# Tuning a nanobody against SSO0352

The target is the DNA-binding protein SSO0352: MSTPNSYDDEELEELLRRKAAQEQKRIEEERKRKAELESQKESILRVILTPEARQRLTNIKLVKPEFAESLENQLIALAQSGRIKIPITDEELKQILEQISQQNRRDFKIQIRERGWK

The starting nanobody, numbered sequentially along its chain: QVQLVESGGGLVQAGASLRLSCAASGSLSDVILIKMGWYRQAPGKQRELVAAINSFSGDTNYADSVKGRFTISRDRAKNMVYLQMNSLKPEDTAVYYCNFEILKDGKFRSSWGQGTQVTVSS

Backbone model:
């Protein structure tokens, strides 16, 4: 038990245990919130994308997860704004991806020229 | 930010043709192009839509006053948009502005060019 002469190691250990438990609870609540958000995002994607488009996005997520997540968020914004007819078809998704790919190829060619690779 | 530069304006006689071009520059790697279009503003009048093209469907929309005479088109690889203006009339005299509607970081924005003057004399 604790004594008035010092905070014994038992009292300090209990405080550290409580802080660690509080931190673990906060981490777990954050994980739960993220999982809930991802589930909601997946439900939205099922509505705004055709099955073929959704499959393509899933395949991209396996290879480029950060790019896929950014694209998902942008597709949701696009659909919710009414600027594109839903469901977004696979052809429309391919056109968006091609636009991004063409910009990346242009930037790559500029970098090669500037480095004197020729 | 996306920067737009128009070209191709000038002084022409009624019945002539002009082709306006709009080049987009700046970083486009994280930008989704939604709609590209041309607006015009005559002295003392409000800016009005002339023609627009949807980036995804390719569907076009024209002001009634230019249907059959003007054609909007695009070069997807170069992020350019064009306005072919045929059978020009004095009432087509205006400053023509290029507009891109874009989506970046979940936010919708419009980018405008500085404009190019088109003057049609009778």
């Amino acid at each position: 038990m604790s004594t008035p002469n010092s905070y014994d190691d038992e009292e300090l250990e209990e405080l550290l245990r409580r802080k660690a438990a509080q931190e673990q609870k906060r981490i777990e609540e954050e994980r739960k919130r993220k999982a809930e958000l991802e589930s909601q995002k997946e439900s939205i994607l099922r509505v705004i994308l055709t099955p073929e488009a959704r499959q393509r996005l899933t395949n991209i997520k396996l290879v480029k997860p950060e790019f896929a997540e950014s694209l998902e968020n942008q597709l949701i914004a696009l659909a919710q704004s009414g600027r594109i007819k839903i469901p977004i078809t696979d052809e429309e998704l391919k056109q968006i991806l091609e636009q991004i790919s063409q910009q990346n190829r242009r930037d790559f060619k500029i970098q090669i020229r500037e480095r004197g690779w020729k | 930010q996306v920067q737009l530069v128009e070209s191709g304006g000038g002084l022409v006689q009624a019945g002539a043709s002009l082709r306006l071009s709009c080049a987009a520059s700046g970083s486009l790697s994280d930008v989704i192009l939604i709609k590209m279009g041309w607006y015009r503003q005559a002295p003392g009048k409000q800016r009005e839509l002339v023609a627009a093209i949807n980036s995804f469907s390719g569907d076009t929309n024209y002001a009634d006053s230019v249907k059959g005479r003007f054609t909007i088109s695009r070069d997807r690889a170069k992020n350019m948009v064009y306005l072919q203006m045929n059978s020009l009339k004095p009432e087509d005299t205006a400053v023509y502005y290029c507009n891109f509607e874009i989506l970046k970081d979940g936010k919708f924005r419009s980018s405008w060019g500085q404009g190019t003057q088109v003057t049609v004399s009778s």

All structures and binding outcomes here are computed predictions, not laboratory measurements.

## Round 1: S29N/D105N

Does S29N/D105N strengthen the nanobody's binding? No, predicted binding stays about the same, and the starting design remains the running best. In CDR1, serine and asparagine alike only graze target Q103, N104 and D107. In CDR3, position 105 brushes target Q74 with or without its charge. Such glancing contacts probably leave little to gain or lose.

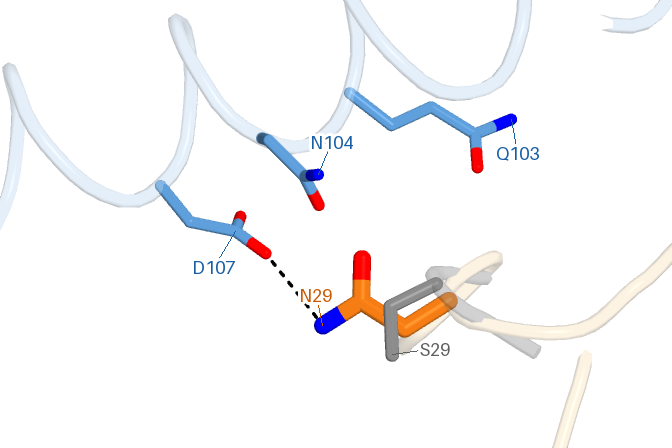
S29N beside target Q103, N104 and D107, with the old side chain gray, the new one orange and target residues blue. Only one of the repeated predictions is pictured each time, with dashes for its possible hydrogen bonds; the description keeps to bonds found in a majority of the models.

## Round 2: S55T/G106L

Does S55T/G106L help or harm binding? It helps in the prediction, and both replacements enter the running best. In CDR3, G106 hardly reaches target Q74, whereas leucine rests against both N73 and Q74. In CDR2, T55 keeps a light touch on target Q99 and adds one on Q95. Elsewhere, binder S29 gains a hydrogen bond to target D107, and the backbone of binder V31 gains one to target Q103. The surface that leucine covers is a plausible cause, though neither replacement is tested alone.

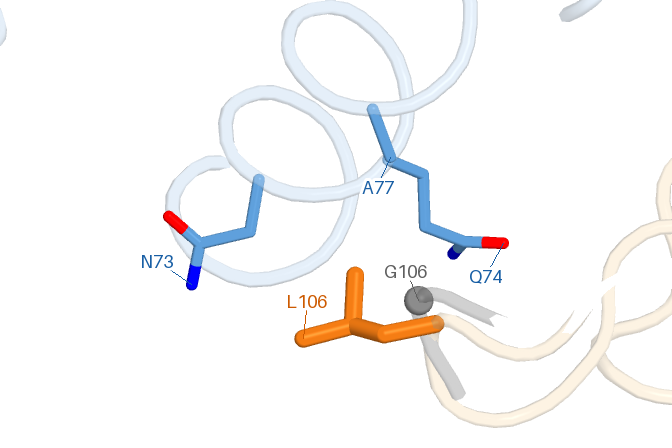
G106L with target N73, Q74 and A77.

## Round 3: S27R/L103T

Could S27R/L103T give the binder a tighter hold? No, the modelled hold is far looser, and the pair is dropped. In CDR1, S27 hydrogen-bonds to target D107, while arginine merely leans on it. In CDR3, L103 lies against target Q74 and L78, which the shorter threonine scarcely reaches. Either loss could matter.

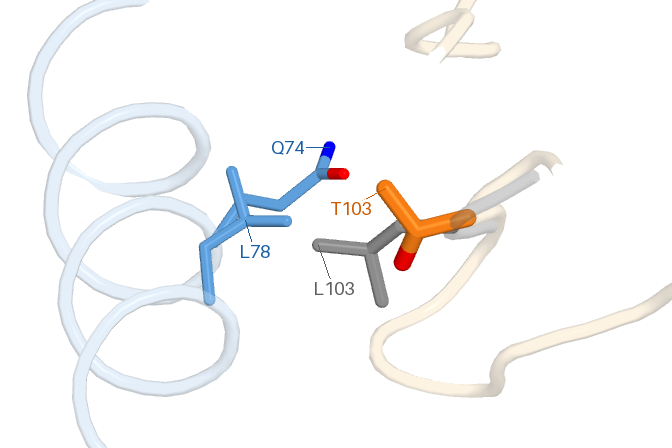
L103T with target Q74 and L78.

## Round 4: N54D/T55S

Does N54D/T55S, in CDR2, strengthen binding? No, predicted binding gets weaker, so N54 and T55 stay. Aspartate might be expected to attract target R83, yet it only skims it, as asparagine does. Position 55 remains at the fringe of target Q95 and Q99. However, the binder shifts, losing the hydrogen bonds gained in round 2 and the close fit of its E101 against target R83. The local contacts do not explain that shift.

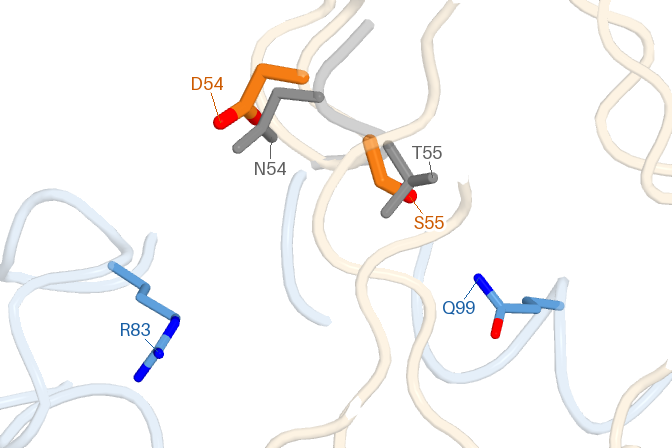
T55S and N54D with target R83 and Q99.

## Round 5: F56Y/F108R

Put plainly, does F56Y/F108R help or harm? It harms predicted binding severely and is discarded. In the running best, F56 of CDR2 nestles against target L78, I84 and I96, while F108 of CDR3 covers target A77, L78, S81 and R83. The variant cannot be placed reliably, so its contacts are unknown. A hydroxyl among greasy residues may be costly, as may a positive charge near target R83.

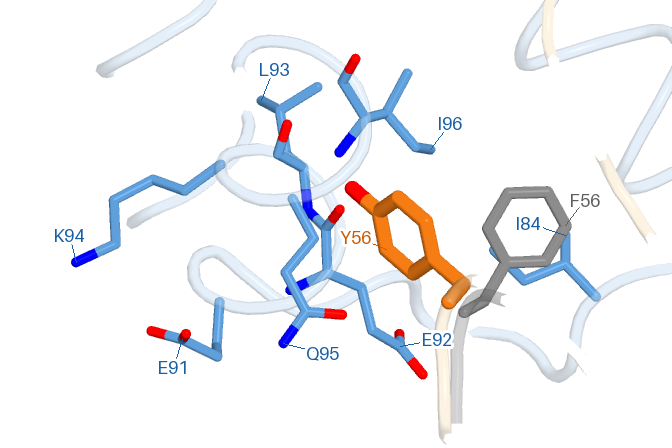
F56Y laid onto the earlier design's pose, near target I84, E92, Q95 and I96.

## Round 6: F56L

Could F56L alone tighten the hold? No, the computed hold stays similar, and the running best keeps F56. Leucine retains target I84 and I96 and trades L78 for E92. The binder also loses V31's backbone hydrogen bond and some packing by L33 and I34. Apparently a smaller hydrophobic side chain can stand in for the aromatic ring.

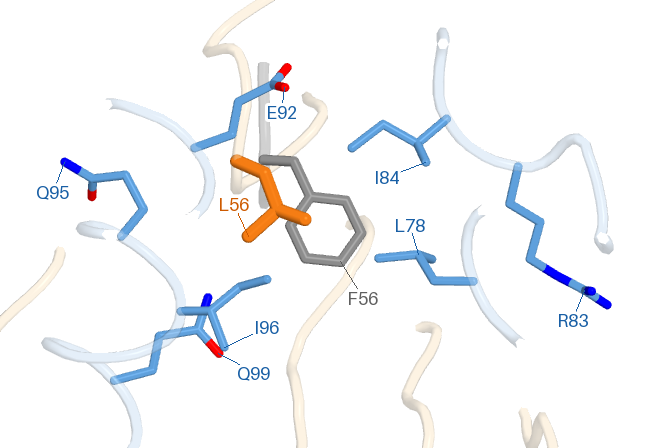
F56L with target L78, I84, E92 and I96.

## Round 7: L33V/I34L/T55K/L103M

Does L33V/I34L/T55K/L103M strengthen binding? No, predicted binding gets much weaker, and none of these is kept. In CDR1, L33 lies against target Q99 and bonds to it through the backbone, whereas valine only grazes it. The other positions keep their target partners: L78 and R83 for 34, faintly Q95 and Q99 for 55, and Q74 and L78 for 103. Binder F56 exchanges target L78 for Q95, and binder S29 and E101 each lose an interaction. Several small changes of shape may add up to a poor fit.

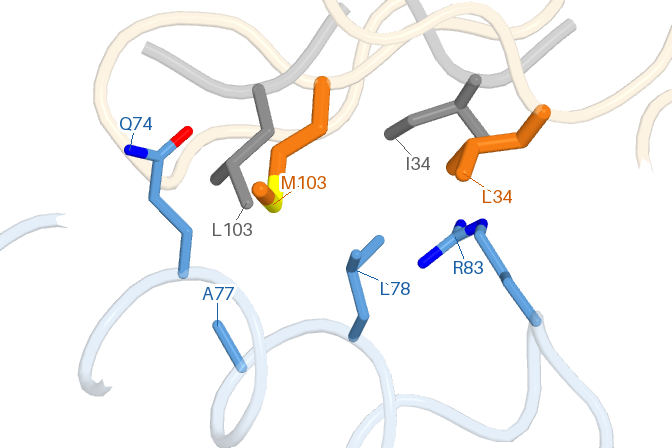
L103M and I34L with target Q74, A77, L78 and R83.

## Round 8: L33I

Is L33I a help or a harm? It is a predicted help, and it joins the running best. Isoleucine preserves the backbone hydrogen bond to target Q99 but gives up leucine's packing there, while binder F56 gains contact with target E92. Its shape may seat CDR1 more favorably, although the contacts alone do not clearly account for the gain.

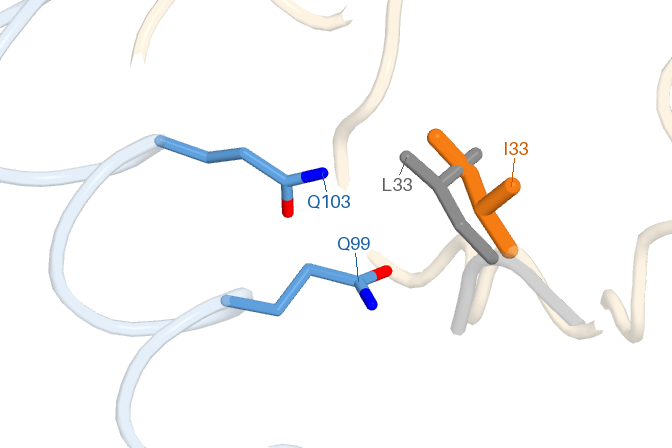
L33I with target Q99 and Q103.

## Round 9: I32V/L103I

Could I32V/L103I give a tighter hold? No, the expected hold is far looser, and the running best stands. Binder I32, in CDR1, presses on target Q74, and binder L103 on Q74 and L78. The variant has no trustworthy bound arrangement. Both replacements remain hydrophobic, which suggests that length or branching matters at one or both sites.

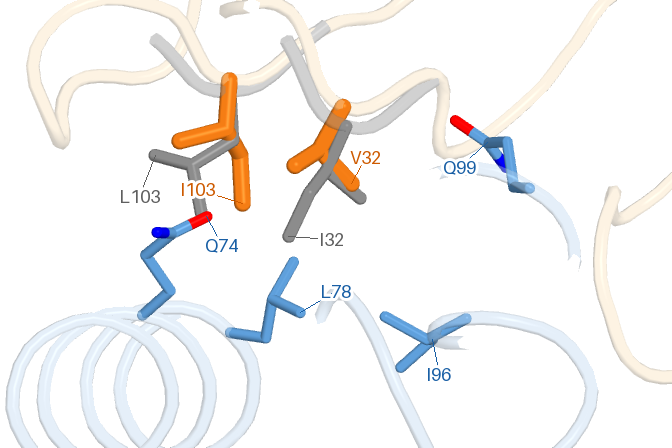
I32V and L103I laid onto the earlier design's pose, with target Q74, L78, I96 and Q99.

## Round 10: I32S/L103T

Does I32S/L103T strengthen binding? No, computed binding is much weaker, and the pair is set aside. The same side chains that meet target Q74 and L78 now become small and polar, and again the binder's placement is uncertain. Lost nonpolar surface is a reasonable explanation, but we cannot divide the blame between the positions.

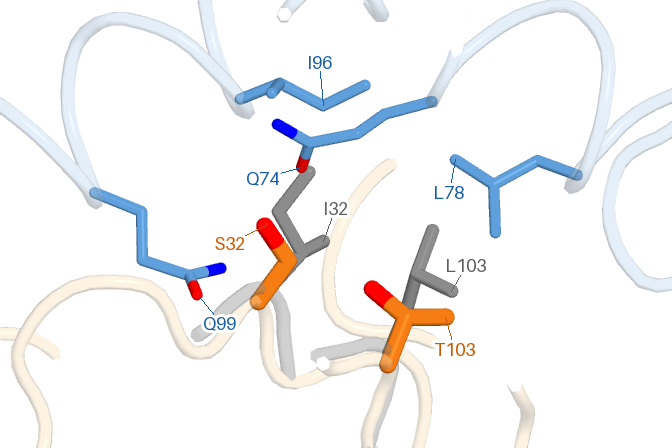
I32S and L103T laid onto the earlier design's pose, with target Q74, L78, I96 and Q99.

## Round 11: L103N

Does L103N by itself help or harm? It does great harm in the prediction, so L103 stays. Leucine's snug contact with target Q74 and L78 dwindles to a light touch, and binder E101 no longer rests against target R83. Here position 103 is isolated. Asparagine is similarly branched but polar, so leucine's nonpolar bulk seems important.

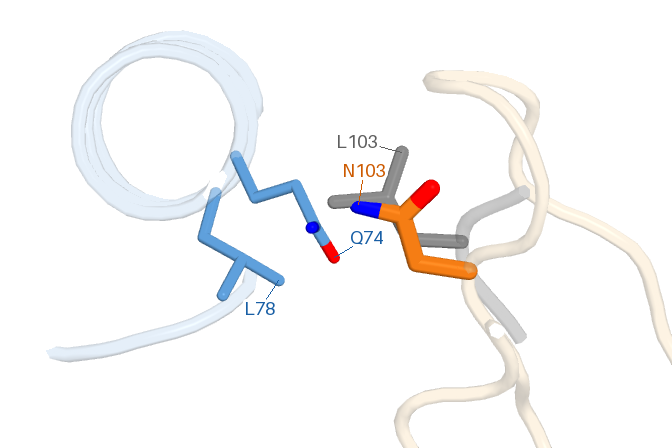
L103N with target Q74 and L78.

## Round 12: I34V

Could I34V, in CDR1, tighten the hold? No, the modelled hold stays similar, and I34 is retained. Isoleucine spans target L78 and R83, while valine, one carbon smaller, keeps only R83. Binder F56 also loses its packing against target E92. Position 34's reach to target L78 appears dispensable in this setting.

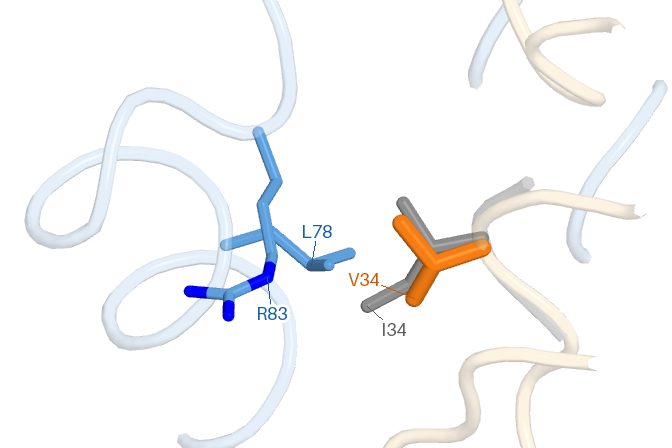
I34V with target L78 and R83.

## Round 13: L28Q/V31N/F56W/L106W

Does L28Q/V31N/F56W/L106W strengthen binding? No, predicted binding falls sharply, and the set is rejected. Beforehand, L28 lies against target Q103, V31 brushes target Q99 and Q103, F56 meets target L78, I84, E92 and I96, and L106 covers target N73 and Q74. Afterward, no dependable complex emerges. The polar amides may unsettle CDR1, or the bulky tryptophans may crowd the interface.

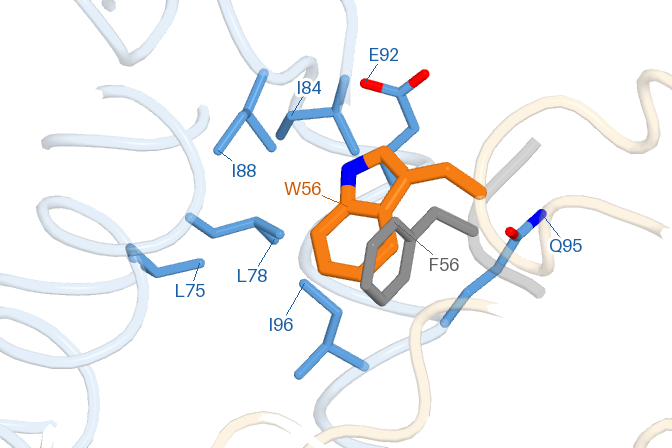
F56W with target L78, I84, E92 and I96.

## Round 14: I32G/I34L

Plainly, does I32G/I34L help or harm? It harms modelled binding badly, and both isoleucines stay. I32 contacts target Q74, and I34 contacts target L78 and R83, but where their replacements would sit is unresolved. Glycine removes a side chain and frees the backbone, while leucine moves a branch point, so CDR1 may lose its fit.

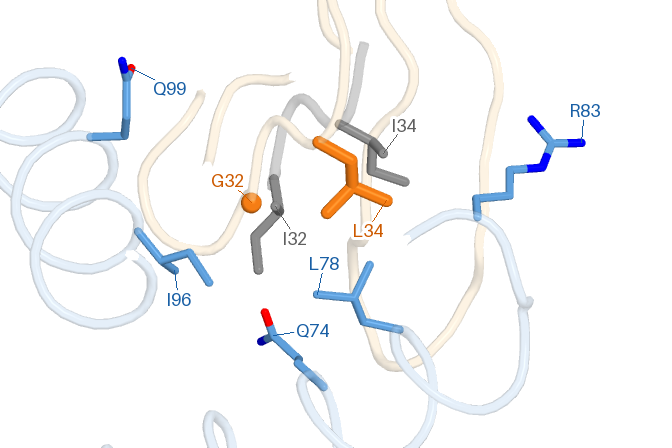
I34L and I32G with target Q74, L78, R83 and I96.

## Round 15: I33T/K35I/N54D/F56L

Could I33T/K35I/N54D/F56L give a tighter hold? No, the predicted hold is much looser, and nothing carries forward. In the running best, I33 bonds through its backbone to target Q99, K35 has no lasting partner, N54 skims target R83, and F56 occupies the patch around target I84 and I96. The variant finds no convincing placement. Since F56L alone is roughly neutral in round 6, suspicion falls on the other replacements or on the combination.

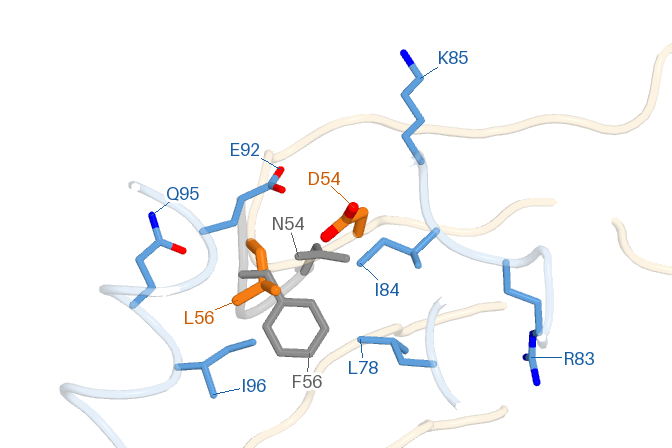
F56L and N54D with target R83, I84, E92 and I96.

## Round 16: I33N

Does I33N strengthen binding? No, computed binding gets weaker, and I33 remains. Both residues make the backbone hydrogen bond to target Q99, so the contacts do not explain the difference. Perhaps isoleucine supports the shape of CDR1 better than a polar amide does.

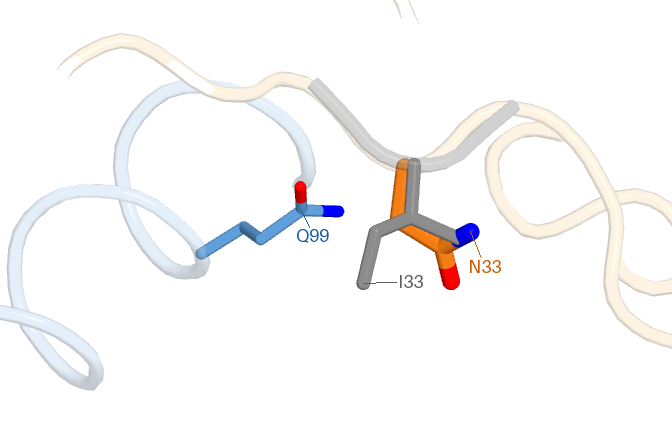
I33N with target Q99.

## Round 17: I32E

Does I32E help or harm binding? It is predicted to harm it greatly, and the running best is unchanged. Isoleucine sits against target Q74, whereas the glutamate variant cannot be positioned with any certainty. This replacement isolates position 32. Burying a charge is probably costly, and the earlier variants are also consistent with a need for isoleucine's full nonpolar shape.

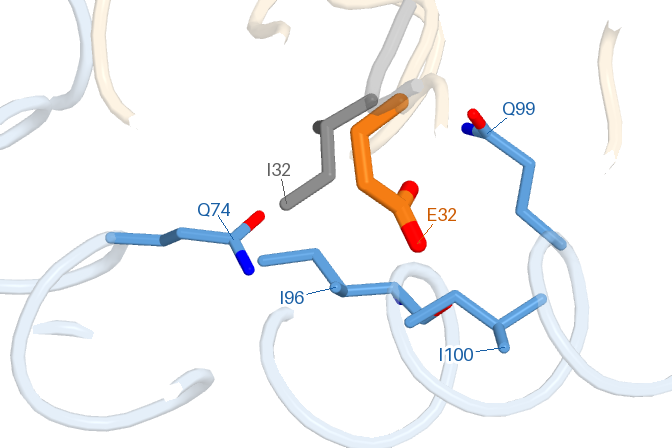
I32E laid onto the earlier design's pose, with target Q74, I96, Q99 and I100.

## Round 18: K35H/N54S/F56L/D105G

Could K35H/N54S/F56L/D105G give a tighter hold? Yes, the predicted hold is tighter, and this becomes the running best. Neither K35 nor D105 has a steady partner beforehand. Now H35, in CDR1, lies against target R83 and hydrogen-bonds to its backbone, while the backbone of G105 bonds to target Q74, perhaps helped by glycine's flexibility. S54 gives up a faint contact with target R83, and L56 keeps target E92 and I96 but releases L78 and I84.

Elsewhere, binder I32 moves from target Q74 to I96, and binder T55 gains a hydrogen bond to target Q99. Binder I34 and L103 lose their packing against target R83 and L78, respectively. The new hydrogen bonds may outweigh these losses, but no single replacement can take the credit.

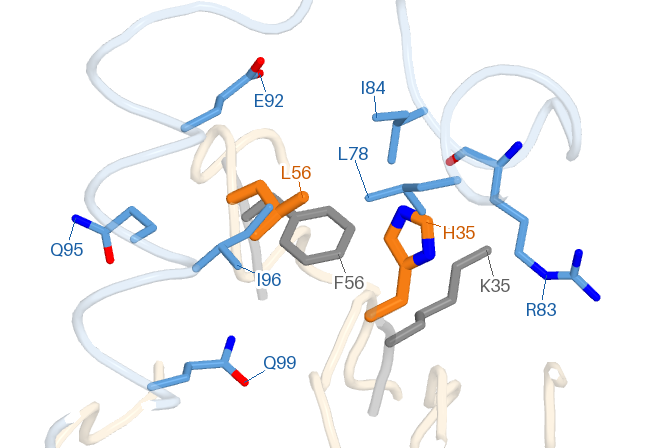
F56L and K35H with target L78, R83, I84, E92 and I96.

## The resulting design

The overall best carries L33I/K35H/N54S/S55T/F56L/D105G/G106L and is predicted to bind far better than the starting nanobody, with a confidently modelled interface.

Its sequence: QVQLVESGGGLVQAGASLRLSCAASGSLSDVIIIHMGWYRQAPGKQRELVAAISTLSGDTNYADSVKGRFTISRDRAKNMVYLQMNSLKPEDTAVYYCNFEILKGLKFRSSWGQGTQVTVSS

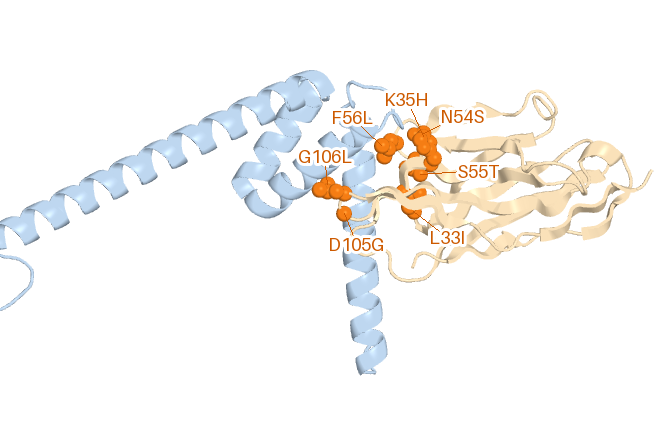
The whole final complex, with the target pale blue, the binder pale orange and side chains that differ from the start as orange spheres.

## What does this target want from a binder?

The predictions favor closely fitting nonpolar side chains against the target's helices. The clearest cases are binder I32, on target I96, and binder L103, on target Q74. Binder F108 covers target A77, L78, S81 and R83, and binder L106 covers target N73 and Q74, though neither is tested alone. At binder position 33, isoleucine is preferred to leucine or asparagine. Position 34 accepts isoleucine or valine, and 56 accepts phenylalanine or leucine.

Around this core, the favored design makes polar contacts. Its CDR1 backbone bonds to target Q99 and Q103, and its S29, T55, framework R76 and G105 bond to target D107, Q99, Q95 and Q74, respectively. Target R83 is held by binder H35 and by a salt bridge from binder E101.

The predictions argue most directly against a charge at binder position 32 and polar amides at 33 or 103. Shrinking 32, reshaping 103, enlarging 56, and placing leucine at 34, aspartate at 54 or arginine at 108 also deserve caution, though that evidence comes only from combined replacements.